# A nanobody interface on a transposase from Bacilli

The starting design is a nanobody (VHH) modelled with its CDR2 running along a strand of the target, a transposase from Bacilli (possibly a single domain of it).

Target sequence: MLNRNFEAKKPNQKWFTDISYLNYGKGQKAYISAIIDRYDLSIVAYKVSKRNDLKLVMDTLRLALQNNDVSNTVIHSDRGFQYTSKHYKKYLDTNNVKISMS

Starting nanobody: QVQLVESGGGLVQPGGSLRLSCAASRSTSIFIIPGWYRQAPGKERESVASHIGVDRERYADSVKGRFTISRDNAKNTVYLQMNSLKPEDTAVYYCTTSTYGSTGRSWGQGTQVTVSS

Folding the sequences together gives this model.
């Protein structure tokens, strides 16, 4: 059963993560992976890469967890290929970060 | 150095619409995760919307379906279209963005939106 009450009352309780792209330079495209705090829409971490792959997502996670206390954090994503991978799940499980998907 | 200037605020009747604009005055850099916050008198600043890349948007629950964030990279501008405005939307609206390679945010000076009969 999905948890429908996804509000954060303080920083680092609930994070969203997502991938999109941005244009830079003349016609060039890059992918951005971002982790955003639900509390205030602040950017917890982001990375930009020419490749939309698992490495991009995992690098973003590593940066976020290195700089923040995640002892009570839930991270939310869609069900994209990167977020359903075993590497994503194992890394977050090892760091005691709960996963939510929609 | 990014300086952000908001415009488009004003007084509007309930049910009305406004379009806020936020432009960078000195940079050709692409906005990285631009967003809008608002602060009503006596309240803490709260998130309204953010734009991740070209086609990913996040909204506060209180504005979903009524507000739309968008961007025009050619004009180095981000917008907030506000429809079906309510008195509780009355606030100073601030735009904010990250810059490439930075974890900090730049903030504009704010623009007042007042929804009142």
């Amino acid at each position: 059963m999905l948890n429908r009450n996804f509000e954060a009352k303080k920083p680092n309780q609930k994070w969203f993560t997502d991938i999109s792209y941005l244009n830079y330079g003349k016609g060039q495209k890059a992918y951005i992976s971002a982790i955003i705090d639900r509390y205030d829409l602040s950017i917890v971490a982001y990375k930009v890469s020419k490749r939309n792959d698992l490495k991009l997502v995992m690098d973003t996670l590593r940066l976020a967890l290195q700089n923040n206390d995640v002892s009570n954090t839930v991270i939310h994503s869609d069900r994209g290929f990167q977020y359903t991978s075993k590497h994503y799940k194992k890394y977050l499980d090892t760091n005691n970060v709960k996963i939510s998907m929609s | 150095q990014v300086q952000l200037v908001e415009s488009g605020g004003g007084l509007v009747q309930p049910g009305g619409s406004l379009r806020l604009s936020c432009a960078a005055s000195r940079s050709t850099s692409i906005f990285i995760i631009p967003g809008w916050y608002r602060q009503a008198p006596g309240k803490e600043r709260e998130s309204v919307a953010s734009h991740i890349g070209v086609d990913r948007e996040r909204y506060a629950d209180s504005v979903k379906g009524r507000f739309t964030i968008s961007r025009d990279n050619a004009k180095n501008t981000v917008y907030l279209q506000m429809n079906s405005l309510k008195p509780e939307d009355t606030a100073v609206y601030y735009c904010t963005t990250s810059t490439y390679g930075s974890t900090g945010r730049s903030w504009g000076q704010g623009t007042q939106v007042t929804v009142s009969s």

Residues are numbered sequentially along each chain, not by an antibody scheme, and belong to the binder unless marked as the target's. CDR2 makes backbone hydrogen bonds to target S20 and Y21 and salt bridges to target D18. CDR1 rests on target I32, I43 and Y46, while the framework reaches target R38 and L41.

All structures, and all gains or losses in binding, are computed rather than measured. Each variant is compared with its parent, the best design up to that point.

## The CDR loops along the target strands

G53F and D55Y alter CDR2, where G53 grazes target S20 and Y21, and D55 grazes target S20. This binder is predicted to be a much weaker hit than the parent. No reliable pose emerges, perhaps because the rings crowd the neighboring backbone pairing.

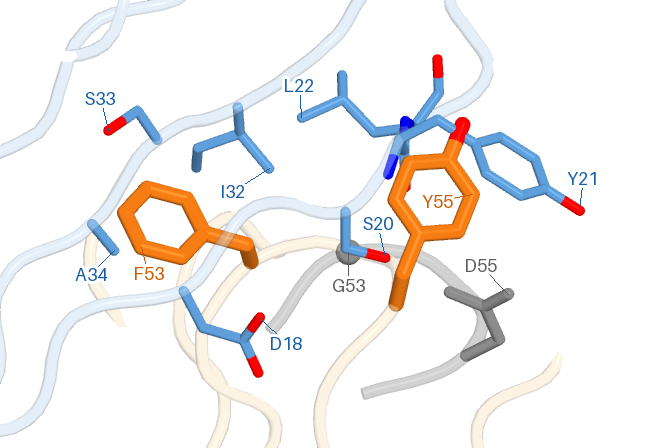
G53F and D55Y, overlaid on the parent's pose near target S20, Y21 and I32, with old side chains gray, new ones orange and target residues blue. Throughout, dashed lines are the polar contacts of just the one model drawn; only those that persist from model to model count as bonds in the text.

I33A replaces a side chain lying against target I32, I43 and Y46. It comes with Y100K, at a position without steady contact, and R105N, at one that brushes target I43. The replacements sharply compromise predicted affinity. The pose is uncertain, and lost nonpolar bulk at 33 is a plausible contributor.

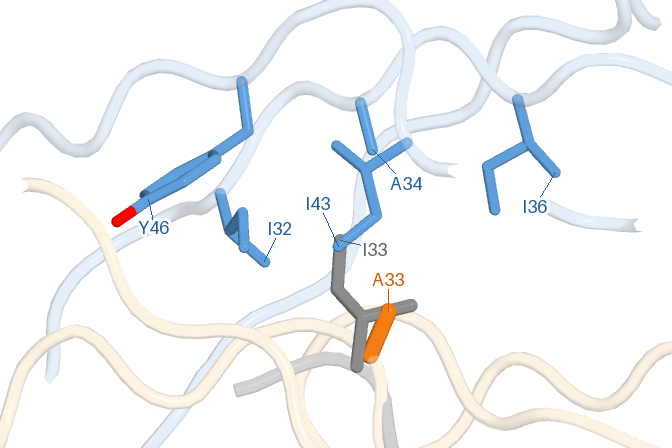
I33A, overlaid on the parent's pose near target I32, I43 and Y46.

V54W, D55Q and Y100Q come next. V54 bonds through its backbone to target S20 and Y21 and leans on the latter's ring, whereas D55 and Y100 make little or no contact. Binding-wise, the variant is predicted to be impaired. It has no dependable pose; tryptophan may fit poorly where the backbones pair.

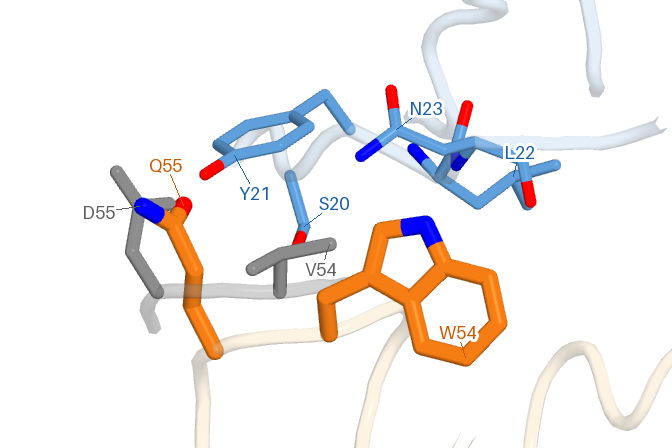
V54W and D55Q beside target S20, Y21 and L22.

G53N accompanies R56Y, which replaces an arginine that lies over target S20 and forms a salt bridge with target D18. The result is a weaker predicted hit, with no settled pose. Tyrosine cannot supply the positive charge, though the change at 53 may also matter.

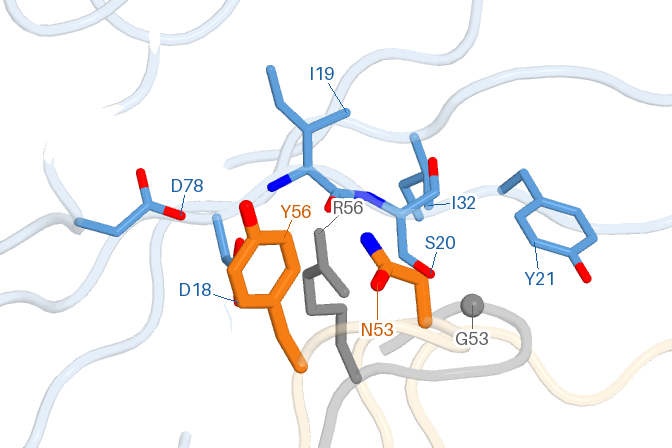
R56Y and G53N, overlaid on the parent's pose near target D18, S20 and Y21.

I33T, R58S and Y100W change the contact with target I32, I43 and Y46, an arginine engaging target F16 and D18, and a noncontacting tyrosine, respectively. Together they are expected to compromise affinity. The model finds no convincing placement, and smaller, polar residues at 33 and 58 probably cover the nonpolar surface less well.

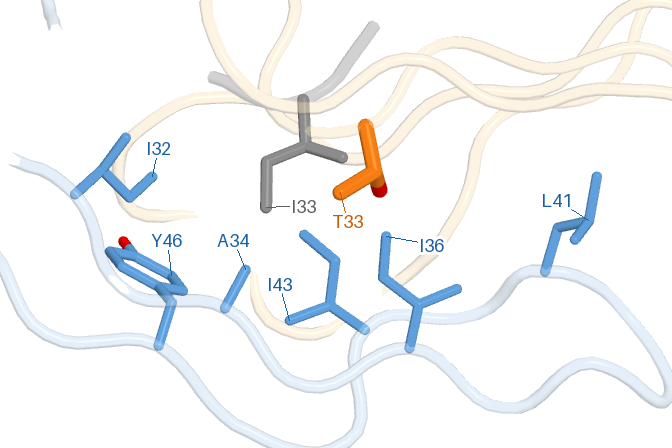
I33T near target I32, I43 and Y46.

S50A, G101S and S102V affect a serine skimming target L41, a noncontacting glycine and a serine whose backbone bonds to target Y46. Predicted binding is impaired, and no firm pose is found. The parent's sparse contacts here do not explain the loss.

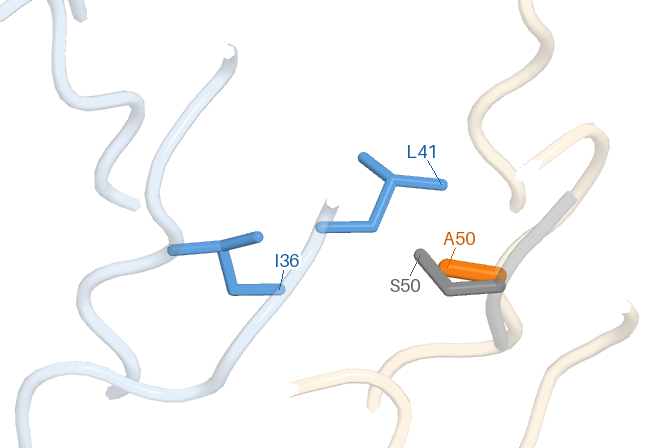
S50A, overlaid on the parent's pose near target I36 and L41.

## The F16 patch and the strand edge of the target

R58F replaces the arginine at target F16 and D18, alongside P34T and T99D at positions with no steady contact. This binder is a stronger predicted hit and becomes the parent. F58 gives up the salt bridge but covers target F16 and I36, while T34 and D99 remain without steady contacts. Binder I32 takes over from I33 against target I32, and D55 settles on target Y21. A ring plausibly suits this nonpolar patch, although the replacements are not tested separately.

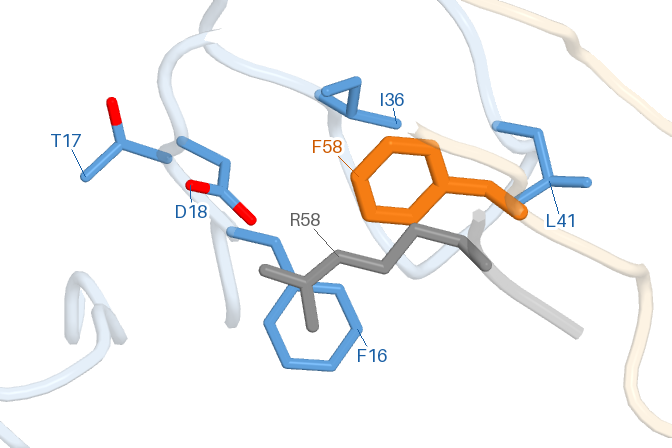
R58F beside target F16, D18 and I36.

G53I and Y100L replace the glycine, now grazing target S20, Y21, L22 and I32, and a tyrosine now resting on target V48. The pair compromises predicted affinity. The binder adopts a different pose, with I53 against target D18, I19, S20 and A34, and L100 against target L22, I32 and Y46. The shift suggests that the parent's arrangement lacks room for a side chain at 53.

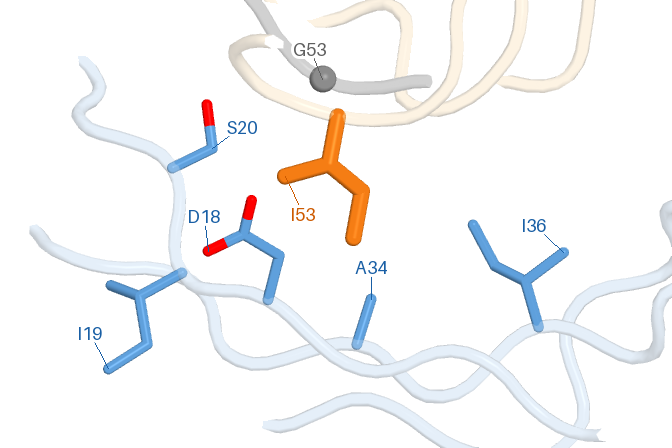
G53I near target D18, I19, S20 and A34, with the parent overlaid on the new pose.

G53I is next combined with I33L, whose isoleucine touches target I43 and Y46, and G101A, which lies clear of the target. Binding is predicted to be severely impaired. No reliable pose remains, again consistent with crowding at 53.

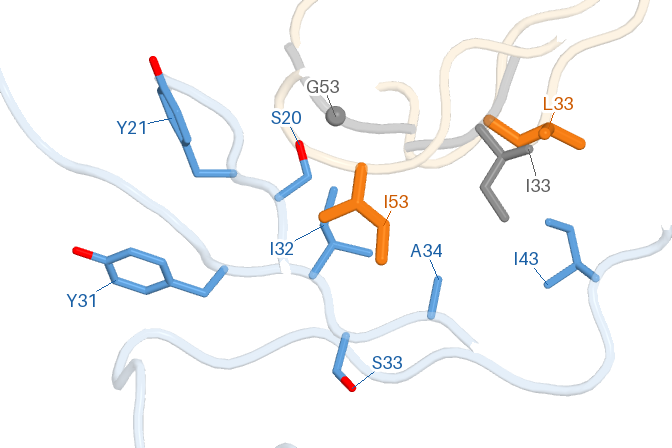
G53I and I33L, overlaid on the parent's pose near target S20, I32 and I43.

I33L and S50A join V54G, which removes the side chain resting on target Y21. The binder is predicted to be a weaker hit. L33 keeps target I43 but loses Y46, and A50 still skims target L41. G54 keeps its backbone bond to target S20 but loses all contact with Y21. Although Y37 gains a bond to the target D40 backbone, I52 loses its bond to target S20 and F58 leaves target I36, suggesting that CDR2 loosens.

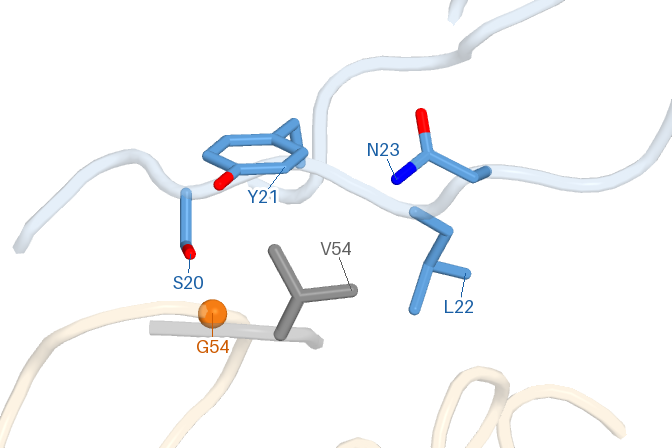
V54G beside target S20, Y21 and L22.

## CDR2 and CDR1 around target S20 and I32

I52W, G53N and D55H all fall in CDR2. In the parent, I52 sits on target I32, A34 and I36 with its backbone bonded to target S20, and D55 bonds to target S20 and touches Y21. The replacements greatly compromise predicted affinity. The pose is unresolved, possibly because this closely fitted stretch cannot take the added bulk.

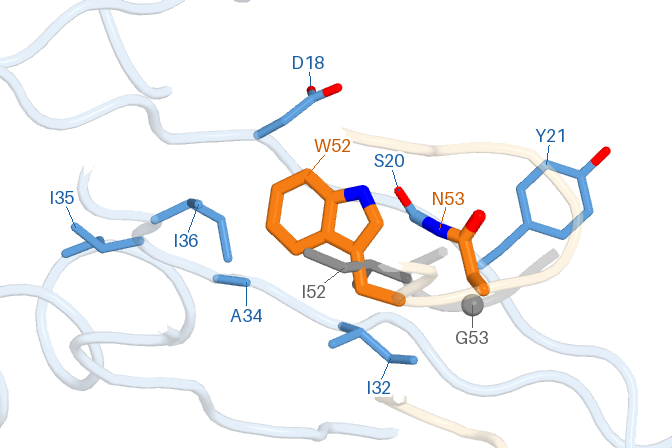
I52W and G53N near target S20, I32, A34 and I36.

S50W and G53L enlarge small residues that lightly touch target L41 and the target S20–L22 stretch, respectively. Binding-wise, the variant is predicted to be heavily impaired. It lacks a credible pose, and either side chain could obstruct close approach.

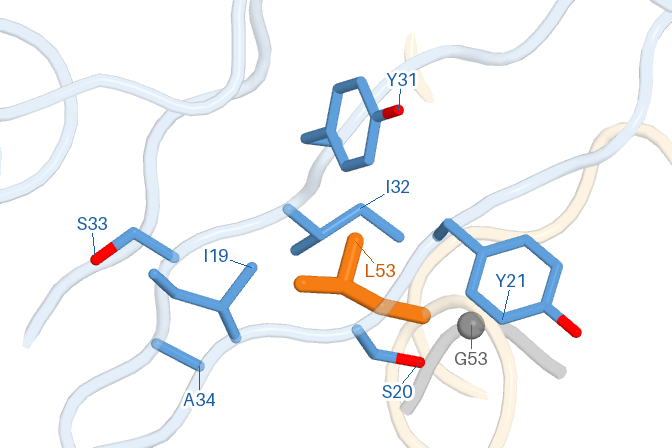
G53L, overlaid on the parent's pose near target S20, Y21 and I32.

I33L and G53I return without G101A, again altering the contacts at target I43 and Y46 and the strand edge. This is a far weaker predicted hit, with no dependable pose. G101A is therefore not needed for the large loss seen earlier.

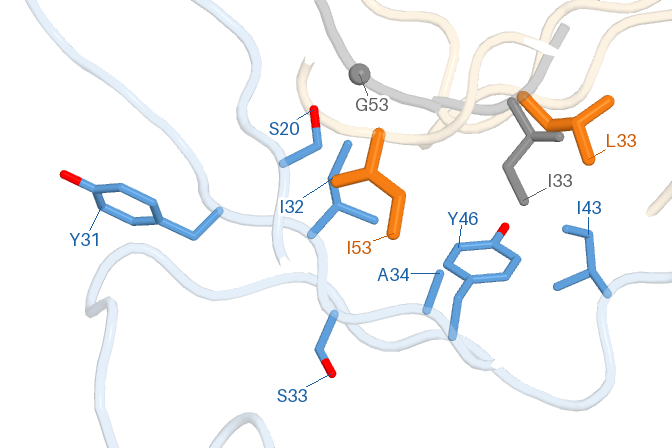
G53I and I33L, overlaid on the parent's pose near target S20, I32, I43 and Y46.

S29A, I32T and R56Y span CDR1 and CDR2. S29 brushes target L22 and N23, and binder I32 lies on target I32, Y46 and V48. R56 engages target D18, S20 and the I19 backbone. The combination is expected to compromise affinity. A29 and T32 keep the same partners, but Y56 merely rests on target D18, and V54 loses its bond to target S20. These polar losses may outweigh new packing by V54 on target L22 and F58 on target L41.

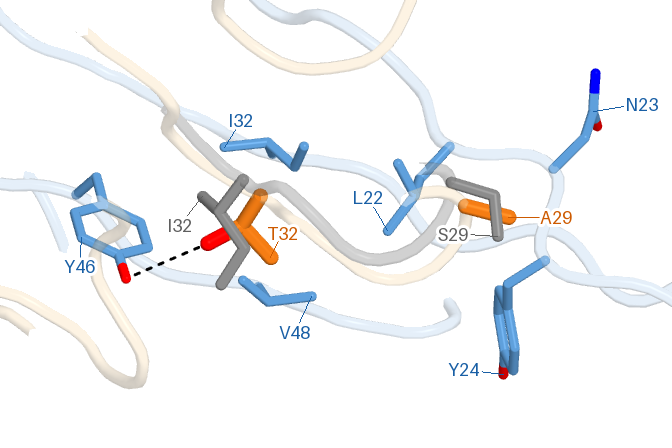
I32T and S29A near target L22, N23, I32, Y46 and V48.

## Target D18 and the loop around I43

I33W, I52L and R56H change the residues facing target I43 and Y46, target I32, A34 and I36, and target D18, respectively. Predicted binding is improved, and the variant becomes the parent. W33 lies on target S42 and I43, while L52 keeps the backbone bond to target S20 and contacts target S20 and A34. H56 touches target F16 and S20 and trades the salt bridge for a hydrogen bond to target D18. The bond from V54 to target S20 is lost, as is the salt bridge from D61 to target R38, but K64 also moves away from that arginine's like charge. Tryptophan's broad ring may help by covering the loop, though its share cannot be isolated.

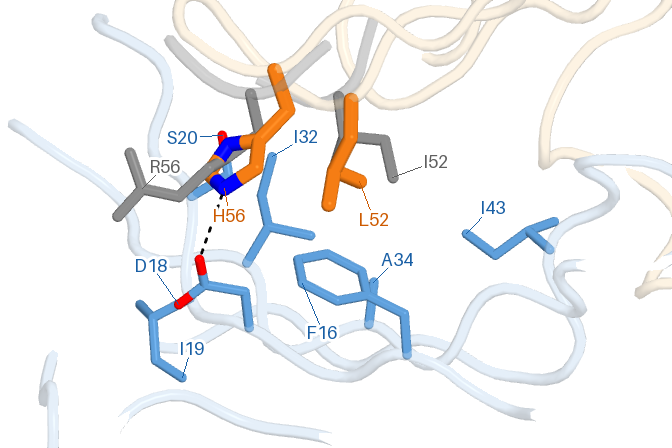
I52L and R56H near target F16, D18, S20 and A34.

L52K, Y59S and S98N replace residues touching target S20 and A34, target L41 (lightly) and target Y46, respectively. The binder is predicted to be a much weaker hit. No trustworthy pose is found; lysine would likely bury a charge in a largely nonpolar site.

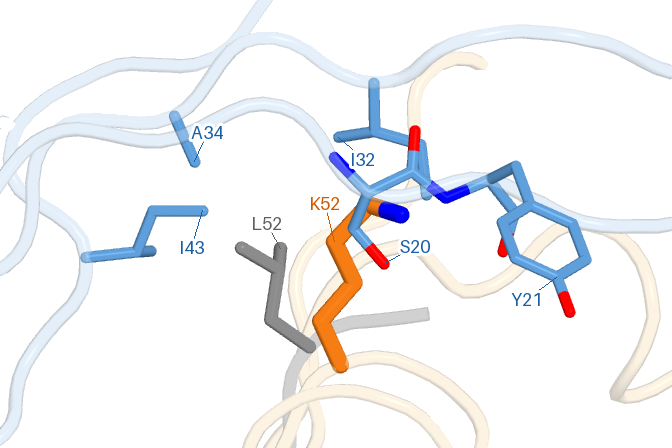
L52K, overlaid on the parent's pose near target S20, I32 and A34.

H56R and F58Y alter the histidine bonded to target D18 and the ring lying on target F16, I36 and L41. The pair boosts predicted affinity and is carried forward. R56 restores the salt bridge to target D18 and the bond to the target I19 backbone. Y58 keeps the ring's packing and adds a hydrogen bond to target D18. L52 also reaches target I32, and V54 regains its bond to target S20. The gain plausibly comes from satisfying the aspartate without uncovering the nonpolar patch.

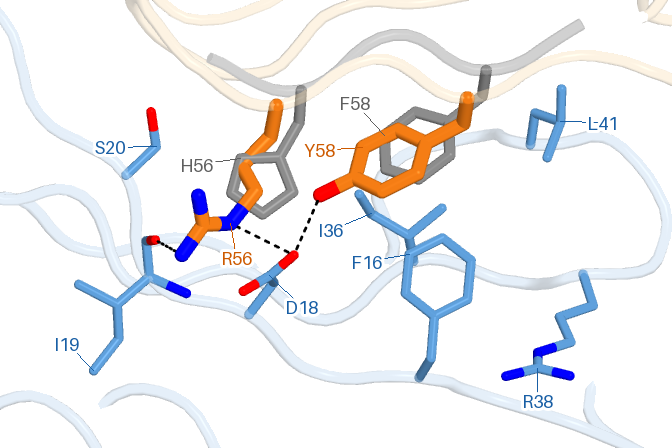
H56R and F58Y near target F16, D18, I19, I36 and L41.

W33M, G53L and R56H replace the ring on target S42 and I43, the glycine at the strand edge and the arginine paired with target D18. Binding is predicted to be greatly impaired. In an altered pose, M33 only brushes target L41, L53 meets target D18 and A34, and H56 touches only target F16. Since histidine appeared in an earlier gain, the changes at 53 and 33 are the likelier causes of so large a loss.

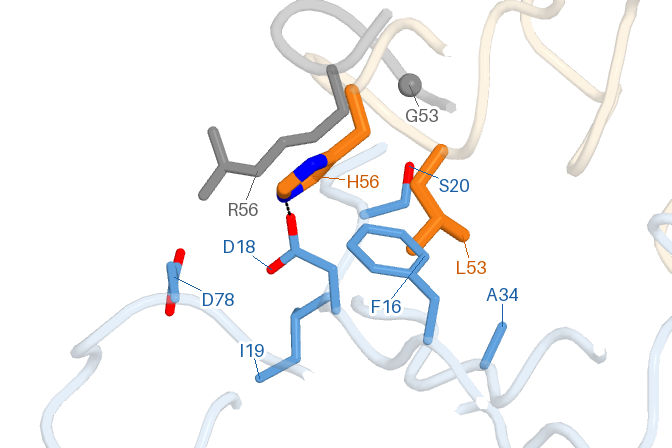
G53L and R56H near target F16, D18 and A34, with the parent overlaid on the new pose.

W33L, V54G and S98T change side chains resting on target S42 and I43, target Y21 and target Y46, respectively. This binder is a weaker predicted hit. L33 retains only target I43, T98 moves onto that same residue, and Y100 picks up target V48. G54 keeps its backbone bonds but no longer packs on target Y21, so reduced side-chain coverage probably contributes.

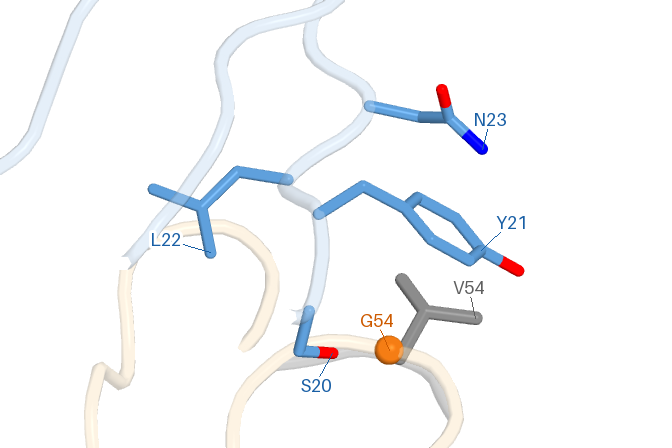
V54G beside target S20, Y21 and L22.

## The interface as a whole

The best design is the H56R and F58Y variant, which differs from the start by I33W, P34T, I52L, R58Y and T99D. It is predicted to bind far better than the starting nanobody, with moderate confidence in the modelled interface.

Final nanobody: QVQLVESGGGLVQPGGSLRLSCAASRSTSIFIWTGWYRQAPGKERESVASHLGVDREYYADSVKGRFTISRDNAKNTVYLQMNSLKPEDTAVYYCTTSDYGSTGRSWGQGTQVTVSS

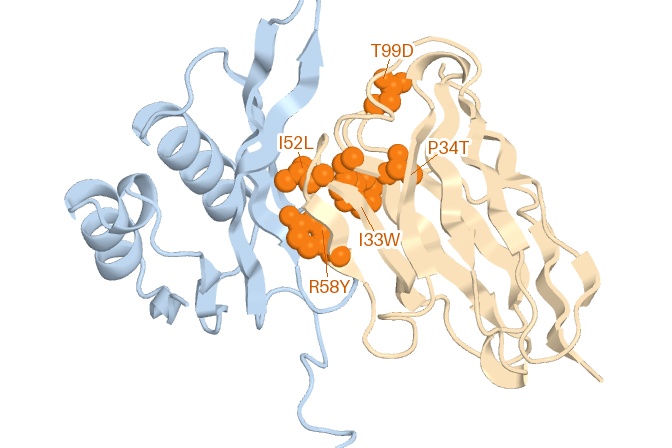
The final complex, with the target pale blue, the binder pale orange and side chains that differ from the start as orange spheres.

The predictions favor a CDR2 held close to target S20 and Y21 by backbone bonds from 52 and 54. They favor a medium aliphatic residue at 52, glycine at 53, valine at 54 against target Y21, and aspartate at 55 bonding to target S20. Target D18 is best served by arginine at 56 together with tyrosine at 58, whose ring also covers target F16, I36 and L41. In CDR1, the favored design places isoleucine at 32 on target I32 and Y46, and tryptophan at 33 on target S42 and I43. S98 on target Y46 and framework Y37 and S47 at the target D40 backbone complete the interface.

The predictions disfavor any tested side chain at 53, lysine or tryptophan at 52, glycine or tryptophan at 54, tyrosine at 56, and small residues at 33 or 58. Because every variant combines replacements, these preferences remain inferences, with the most consistent support for keeping G53.